Q: The target is thioredoxin: MKFEQPDDIQLDGLAERLDGLEETWGNALEKNLIEMNLDPNLKHSVIFIDNLETRVFCCEECDHWRRVEIRVYNEIADRKMCEDCDENY
The starting antibody Fv is: VH: QVQLLESGAELARPGASVKLSCKASGYKFTYYAIQWVRQRPGQGLEWIGAIIPRIGKIRYSQKFKGKATLTADTSSSTASMQLSSLASEDSAVYYCARFSFYADYWGQGTSVTVSS VL: DIQMTQSPSSLSASLGGKVTITCKANQDIFNNIAWYQHKPGKGPRLLIYYVSKLASGISSRFSGSGSGRDYSFSISNLEPEDAATYYCLQYLSYPLTFGGGTKLEIK

Predicted starting complex, target first:
Amino acid sequence: MKFEQPDDIQLDGLAERLDGLEETWGNALEKNLIEMNLDPNLKHSVIFIDNLETRVFCCEECDHWRRVEIRVYNEIADRKMCEDCDENY
Amino acid sequence: QVQLLESGAELARPGASVKLSCKASGYKFTYYAIQWVRQRPGQGLEWIGAIIPRIGKIRYSQKFKGKATLTADTSSSTASMQLSSLASEDSAVYYCARFSFYADYWGQGTSVTVSS
Amino acid sequence: DIQMTQSPSSLSASLGGKVTITCKANQDIFNNIAWYQHKPGKGPRLLIYYVSKLASGISSRFSGSGSGRDYSFSISNLEPEDAATYYCLQYLSYPLTFGGGTKLEIK
């Protein structure tokens, strides 16, 4: 049995499922890929990850999935994080 | 219709730099990586690097770090690659491409010739 | 880096026949493989992605199979326009890597 490769509609749907979750990157991504009948090994695909990251990211500061529009660079921490975490600095 | 239009052929001297461009149309430019690939005469395809315009992420093959510089201009939907310190081994056809989940589109290629 | 070993490097076949090209990865690539056709003076054309999925507008004469490290690509009912160089590509991880290519000639 072969999983589907996601198209833009499925990728947008995956991003919507992830947005706002309070789970680590690996756990959230794998679970939601399986629930959408997508190959969970896509979490290893750099092309897939790059396409997903145009929509959402997992903030390394708080482990929350956020829309990419609120991703900022924090000069004190010298890394990218969500705006909510940035405000705590 | 997705289209990638590459800039015209380049003739350069050793040590010079050239800037190749790839103008995209027919899709949301910032949402997809633009890949760069070359083919030297009589050789296969080589991946050079990728740029994701929306988030500014850039990836290079180790071989091309310091040789290639990738940029993107979202206002003109144009990705560019600058090749520096040109040598005869940099003579090749250079392609830009967009790889997506259900389709892949390539430019027509830009020939770069480095003559001594 | 992931290496893609493509075989054969060249082959010749008759119109109406069938050819098969293989790519072997040095590690599992989890079906993240694509196959391209490349003719001189043109950009490569995507034929097959994710092992066996036909790209839009591509003839069902092209097919793919495999899993793990071992993948195959076939063209049936060969036509004159199939004369080209064919490449596999793994897209699991950077750097993206192509097979060495297979030059197909039609007699």
How does it sit?

A: The structures and outcomes here are all computed, so they are plausible but untested. HC and LC mark the binder's heavy and light chains, each numbered sequentially; unmarked residues are the target's. HC F99, LC Y91 and LC L96 surround I47 on a target helix. HC K57, HC R59 and HC R54 form salt bridges with D50, E53 and E69, while HC Y32, HC F101 and HC Y102 meet the target's N-terminal stretch. This design is the first parent sequence.

Q: Does HC F101K show enhanced affinity over the parent sequence?

A: No, predicted affinity is comparable. The CDR-H3 ring lies against P6, D7, L11, F48 and N51; lysine instead meets Q5 and hydrogen-bonds to the P6 backbone. New LC contacts with F3 and E4 may offset the lost packing.

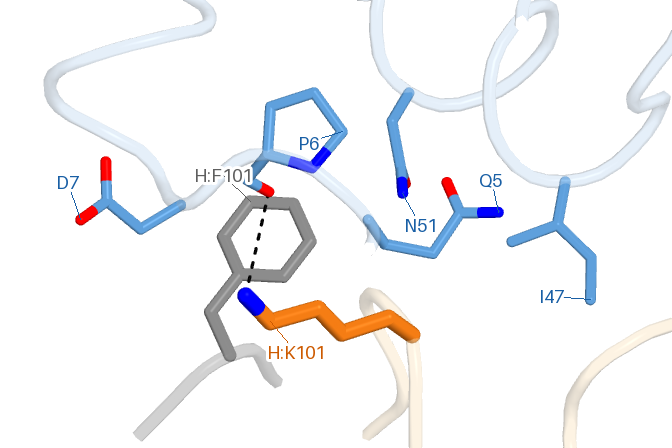
HC F101K near Q5, P6 and N51, with the old side chain gray, the new orange and target residues blue. Dashes in these pictures mark polar contacts in a single prediction; only those that persist from model to model count as bonds in the text.

Q: Would HC I55P/Y102D hurt how the binder sticks?

A: Yes, it's predicted to hurt. The original residues rest on E53 and D7 respectively, and the mutant has no reliable placement. Proline may distort CDR-H2, or aspartate may repel D7.

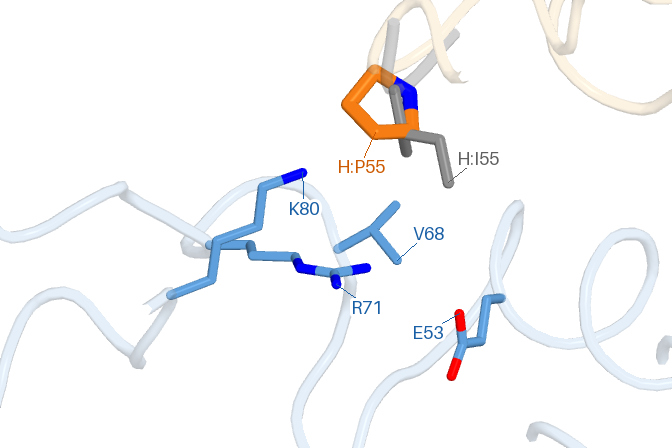
HC I55P near E53 and V68.

Q: Does HC Y102F with LC V51P outperform the parent sequence?

A: No, they are predicted to perform alike. Phenylalanine still lies against D7, suggesting the hydroxyl is dispensable. LC position 51 stays off the target.

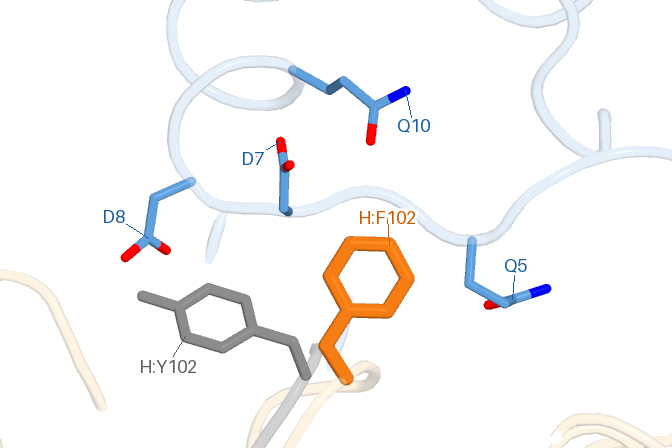
HC Y102F near D7 and D8.

Q: Is LC L96Y an improvement or a regression?

A: Neither; it is modelled as on par. Tyrosine in CDR-L3 touches I47 as leucine does. The pose shifts and CDR-L1 reaches F3, with no evident benefit.

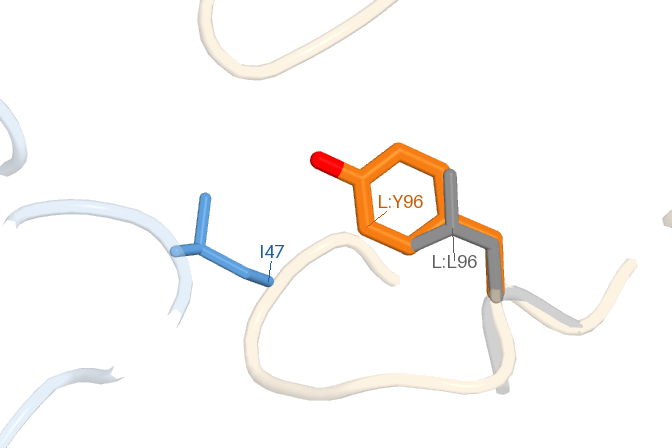
LC L96Y beside I47.

Q: Is HC Y102V with LC F30Y a stronger or weaker binder?

A: Neither, by prediction. Valine gives up the D7 contact, while the CDR-L1 tyrosine settles against N41, which phenylalanine only grazes. These changes may cancel, or both may matter little.

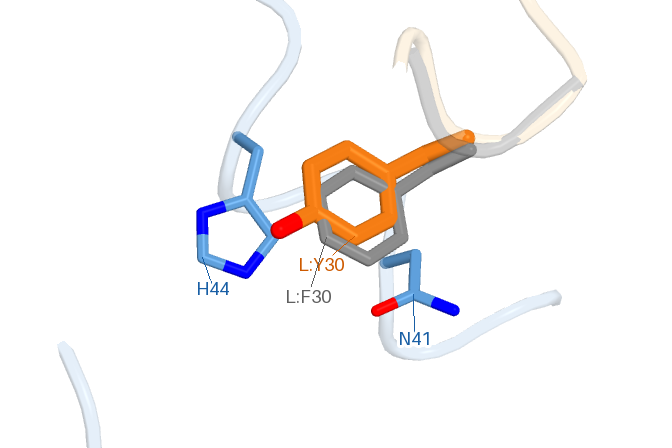
LC F30Y near N41 and H44.

Q: Would HC F101M compromise the binder's hold?

A: Unlikely; the predicted hold stays the same. Methionine keeps F48 and adds I47, but leaves P6, D7, L11 and N51. As with lysine, an aromatic ring seems unnecessary here.

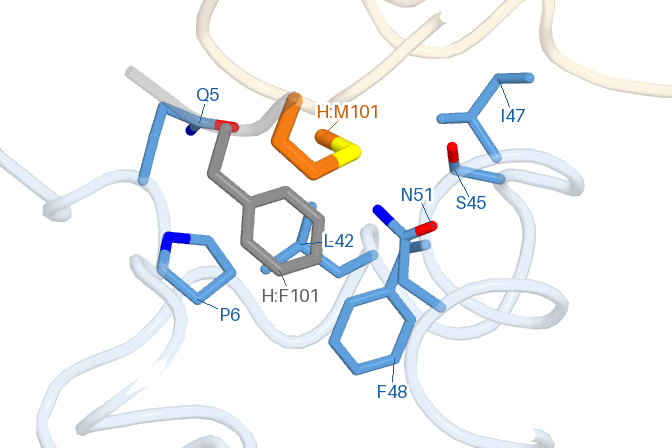
HC F101M near I47 and F48.

Q: Does HC Y31T/R59K/Y102R show enhanced affinity?

A: No, predicted affinity is diminished. The parent residues contact R55, D50 and D7 respectively, and the mutant cannot be placed with confidence. Adding positive charge near an acidic stretch evidently guarantees nothing, though no single mutation can be blamed.

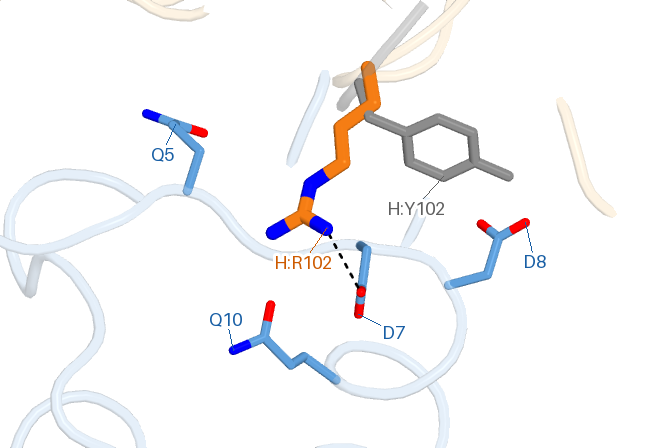
HC Y102R near D7 and D8.

Q: Would LC N32V/K53N hurt binding?

A: No, it should help, according to the prediction, and this becomes the parent sequence. Valine in CDR-L1 sits against S45, which asparagine only brushes. LC position 53 loses its faint contact with F3 and Q5. A snugger fit at S45 could explain the gain, but the mutations are not separated.

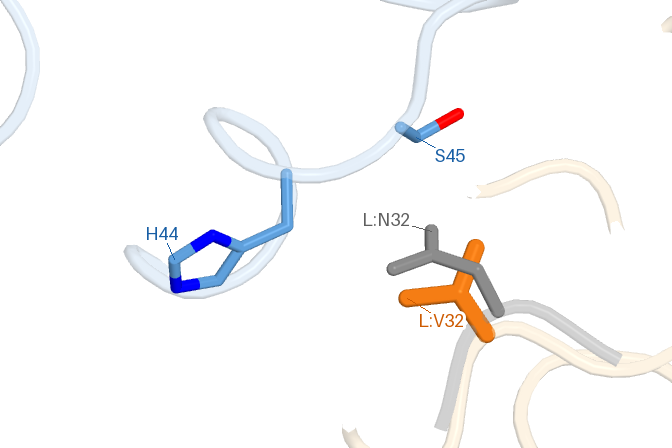
LC N32V near H44 and S45.

Q: Does HC R54K with LC S93E outperform the parent sequence?

A: No, they perform alike in the model. Lysine keeps the E69 salt bridge and V68 contact but loses T54, including a backbone hydrogen bond, so the charge may be what counts. LC position 93 only skims V46 either way.

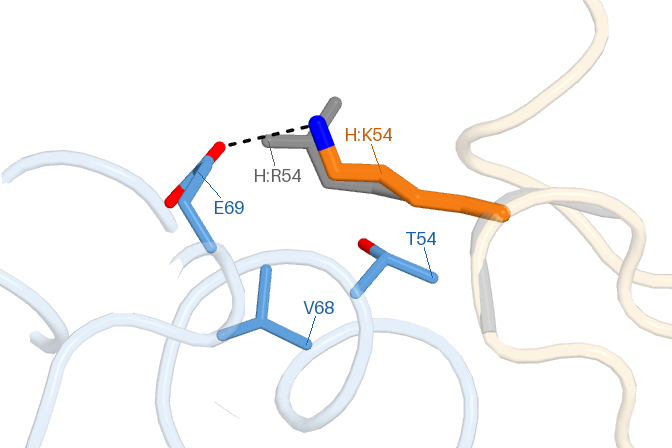
HC R54K near T54, V68 and E69.

Q: Is HC I52Y/F99W with LC Y91P an improvement or a regression?

A: A large predicted regression, with no dependable pose. In the parent, HC I52 lies on D50, HC F99 on I47, and LC Y91 on S45 and I47, with a backbone hydrogen bond to V46. Larger rings may crowd the helix, and proline, lacking an amide hydrogen, could disrupt that bond.

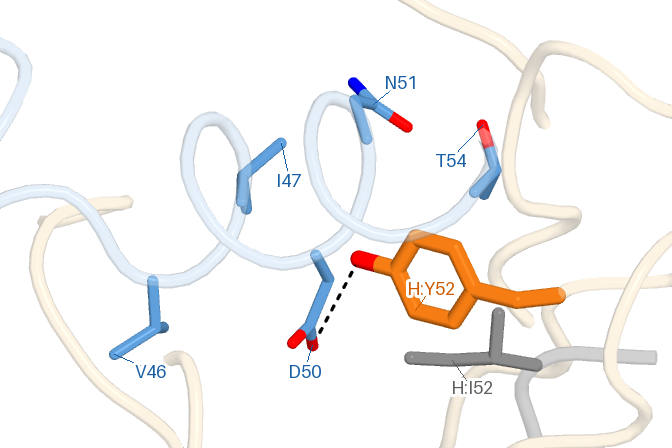
HC I52Y near D50, N51 and T54.

Q: Is LC L92V stronger or weaker?

A: It is predicted to be stronger and is carried forward. Both CDR-L3 side chains rest on H44, and HC F101 loses touch with I47, so the contacts do not explain the gain.

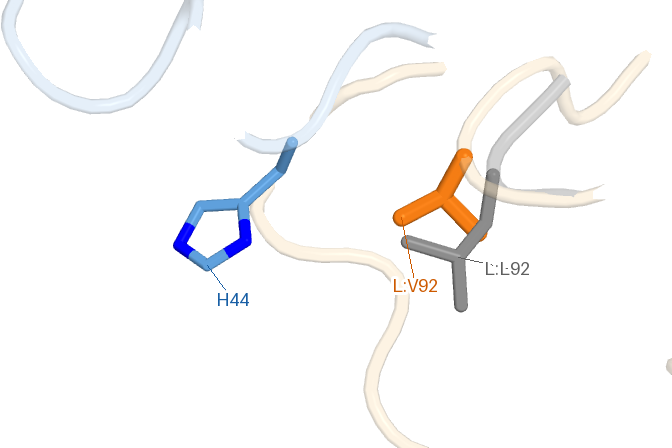
LC L92V beside H44.

Q: Would HC K57Q/S100Y compromise the hold?

A: Unlikely; the hold is expected to tighten, making this the parent sequence. Glutamine gives up the E53 salt bridge. In CDR-H3, serine scarcely reaches I47 and N51, whereas the longer tyrosine hydrogen-bonds to D8's side chain and backbone. LC Y49 also bonds to Q5. These bonds plausibly outweigh the lost bridge, though neither mutation is tested alone.

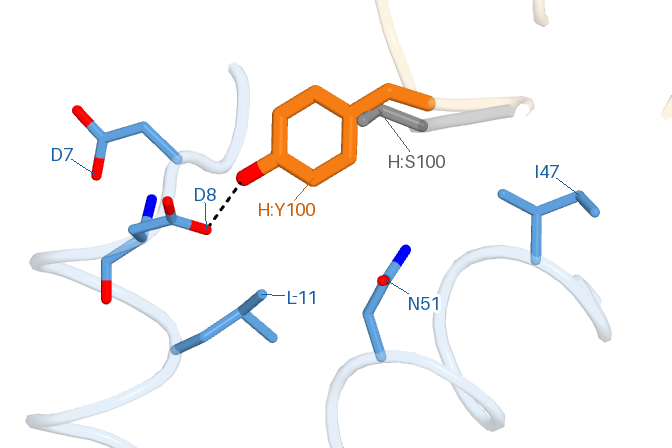
HC S100Y near D8, L11 and N51.

Q: Does HC Y31T/F99Y show enhanced affinity?

A: No, predicted affinity is greatly diminished. HC position 31 touches the target only lightly before and after. HC Y99 keeps I47 and adds a hydrogen bond to D50, but HC Y32 loses D8 and N51, and LC Y49 loses Q5. A hydroxyl may be unwelcome beside nonpolar I47, although HC Y31T also appears in an earlier weakened mutant.

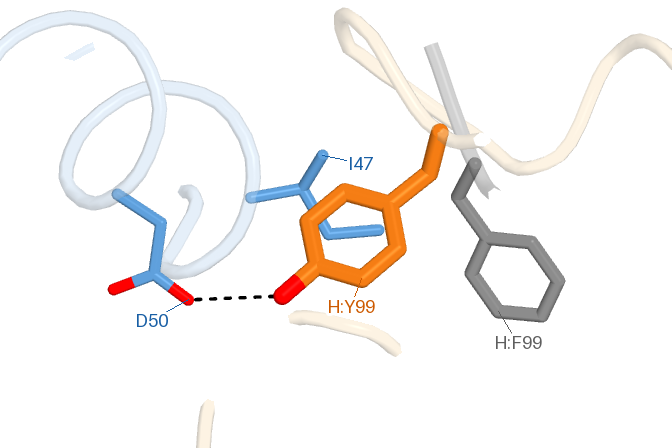
HC F99Y near I47 and D50.

Q: Would HC Y31L/Y32S hurt binding?

A: No, the prediction shows no real effect. Leucine grazes N51, T54 and R55 like the tyrosine it replaces. Serine trades the D8 hydrogen bond for one to N51, so CDR-H1 appears able to do without these rings.

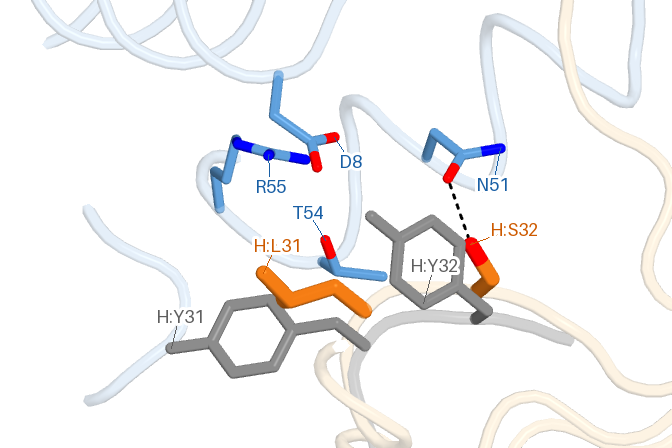
HC Y31L/Y32S near D8, N51 and R55.

Q: Does LC F30Y outperform the parent sequence?

A: No, their computed binding is alike. Either ring lies against H44, and the hydroxyl finds no new partner.

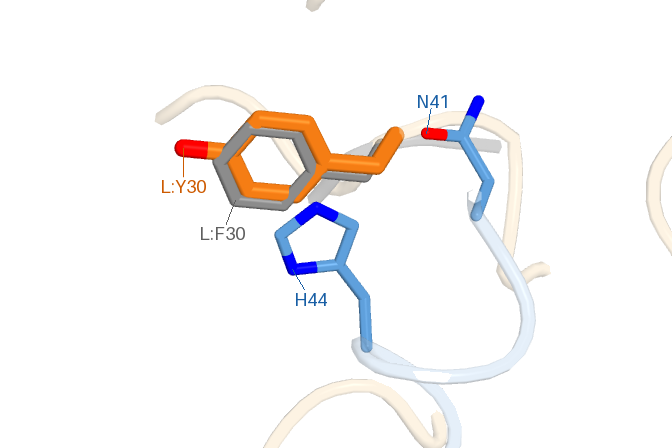
LC F30Y near N41 and H44.

Q: Is LC Y50F an improvement or a regression?

A: Neither; it is predicted to be on par. Removing this CDR-L2 hydroxyl costs the D39 hydrogen bond, but the ring keeps D39 and N41 and extends to Q5, L42 and S45, which may compensate.

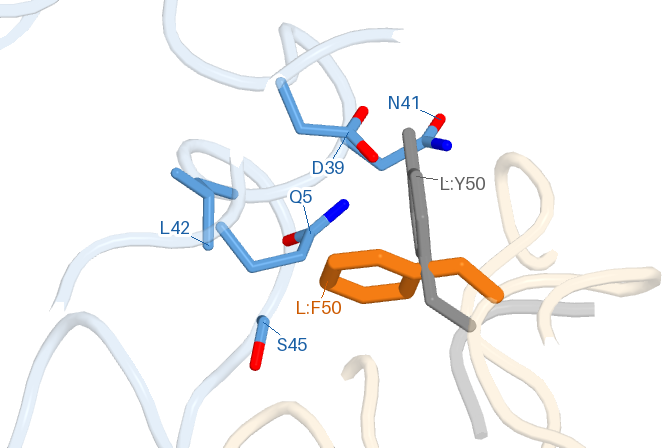
LC Y50F near D39, L42 and S45.

Q: Is HC F101K/Y102A with LC Y91L stronger or weaker?

A: Stronger in the prediction, and it becomes the parent sequence. Lysine exchanges P6, L11, F48 and N51 for Q5, and alanine drops a marginal P6 contact. Leucine loses S45 but keeps I47 and the V46 backbone bond. CDR-L1 gains F3 packing and a backbone bond to N41, while hydrogen bonds from HC Y100, LC Y49 and LC Y50 to D8, Q5 and D39 disappear. Shedding bulky rings may let the LC settle closer. HC F101K alone is neutral in the starting design, so the gain probably depends on the other mutations or the changed parent.

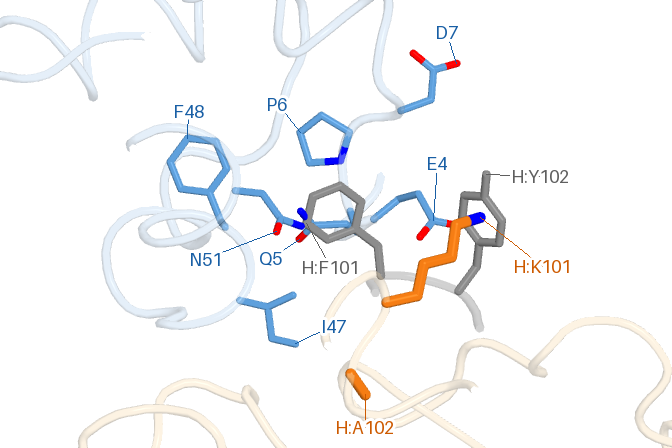
HC F101K/Y102A near Q5, P6 and D7.

Q: Would HC R54K compromise the hold?

A: Unlikely; the modelled hold stays the same. Lysine keeps the E69 bridge and T54 packing, while the T54 backbone bond and HC I55's contact with V68 are lost. Again, either positive side chain seems adequate.

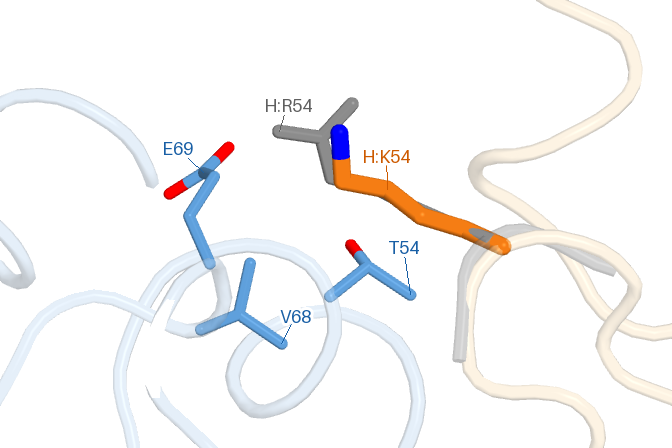
HC R54K near T54 and E69.

Q: Which design is best overall?

A: It carries HC K57Q/S100Y/F101K/Y102A and LC N32V/K53N/Y91L/L92V, and is predicted to bind far better than the start, with a confidently modelled interface: VH: QVQLLESGAELARPGASVKLSCKASGYKFTYYAIQWVRQRPGQGLEWIGAIIPRIGQIRYSQKFKGKATLTADTSSSTASMQLSSLASEDSAVYYCARFYKAADYWGQGTSVTVSS VL: DIQMTQSPSSLSASLGGKVTITCKANQDIFNVIAWYQHKPGKGPRLLIYYVSNLASGISSRFSGSGSGRDYSFSISNLEPEDAATYYCLQLVSYPLTFGGGTKLEIK

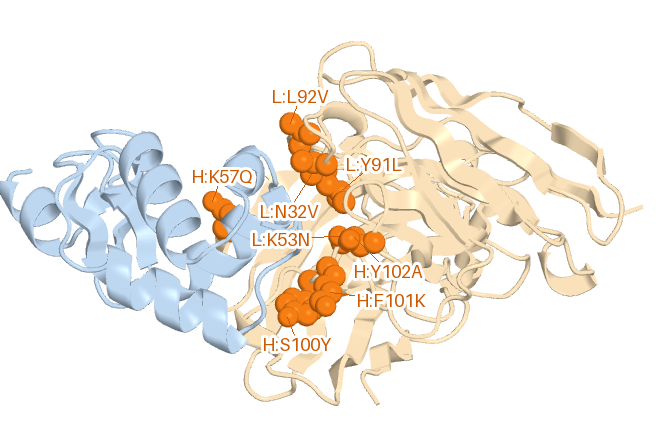
The final complex, with the target pale blue, the binder pale orange and side chains differing from the start as orange spheres.

Q: What does this target want from a binder?

A: The predictions favor nonpolar cover for I47 from HC F99 and LC L91, with the latter's backbone bonded to V46. D50 is met by HC I52 and the hydrogen-bonding LC Y94, and E69 by arginine or lysine at HC 54. Along F3 to Q5 and H44 to S45, the best design places a compact valine at LC 32 and tyrosine at LC 50, supported by LC F30, LC Y49 and LC N53. Valine is preferred to leucine at LC 92.

Rings at HC 101 and HC 102 appear dispensable, as does the E53 salt bridge. The predictions disfavor combinations that enlarge HC F99 or HC I52, put proline at HC 55 or LC 91, or introduce threonine at HC 31 or a charge at HC 102, though none of these is tested alone. An added hydrogen bond does not by itself promise better predicted binding.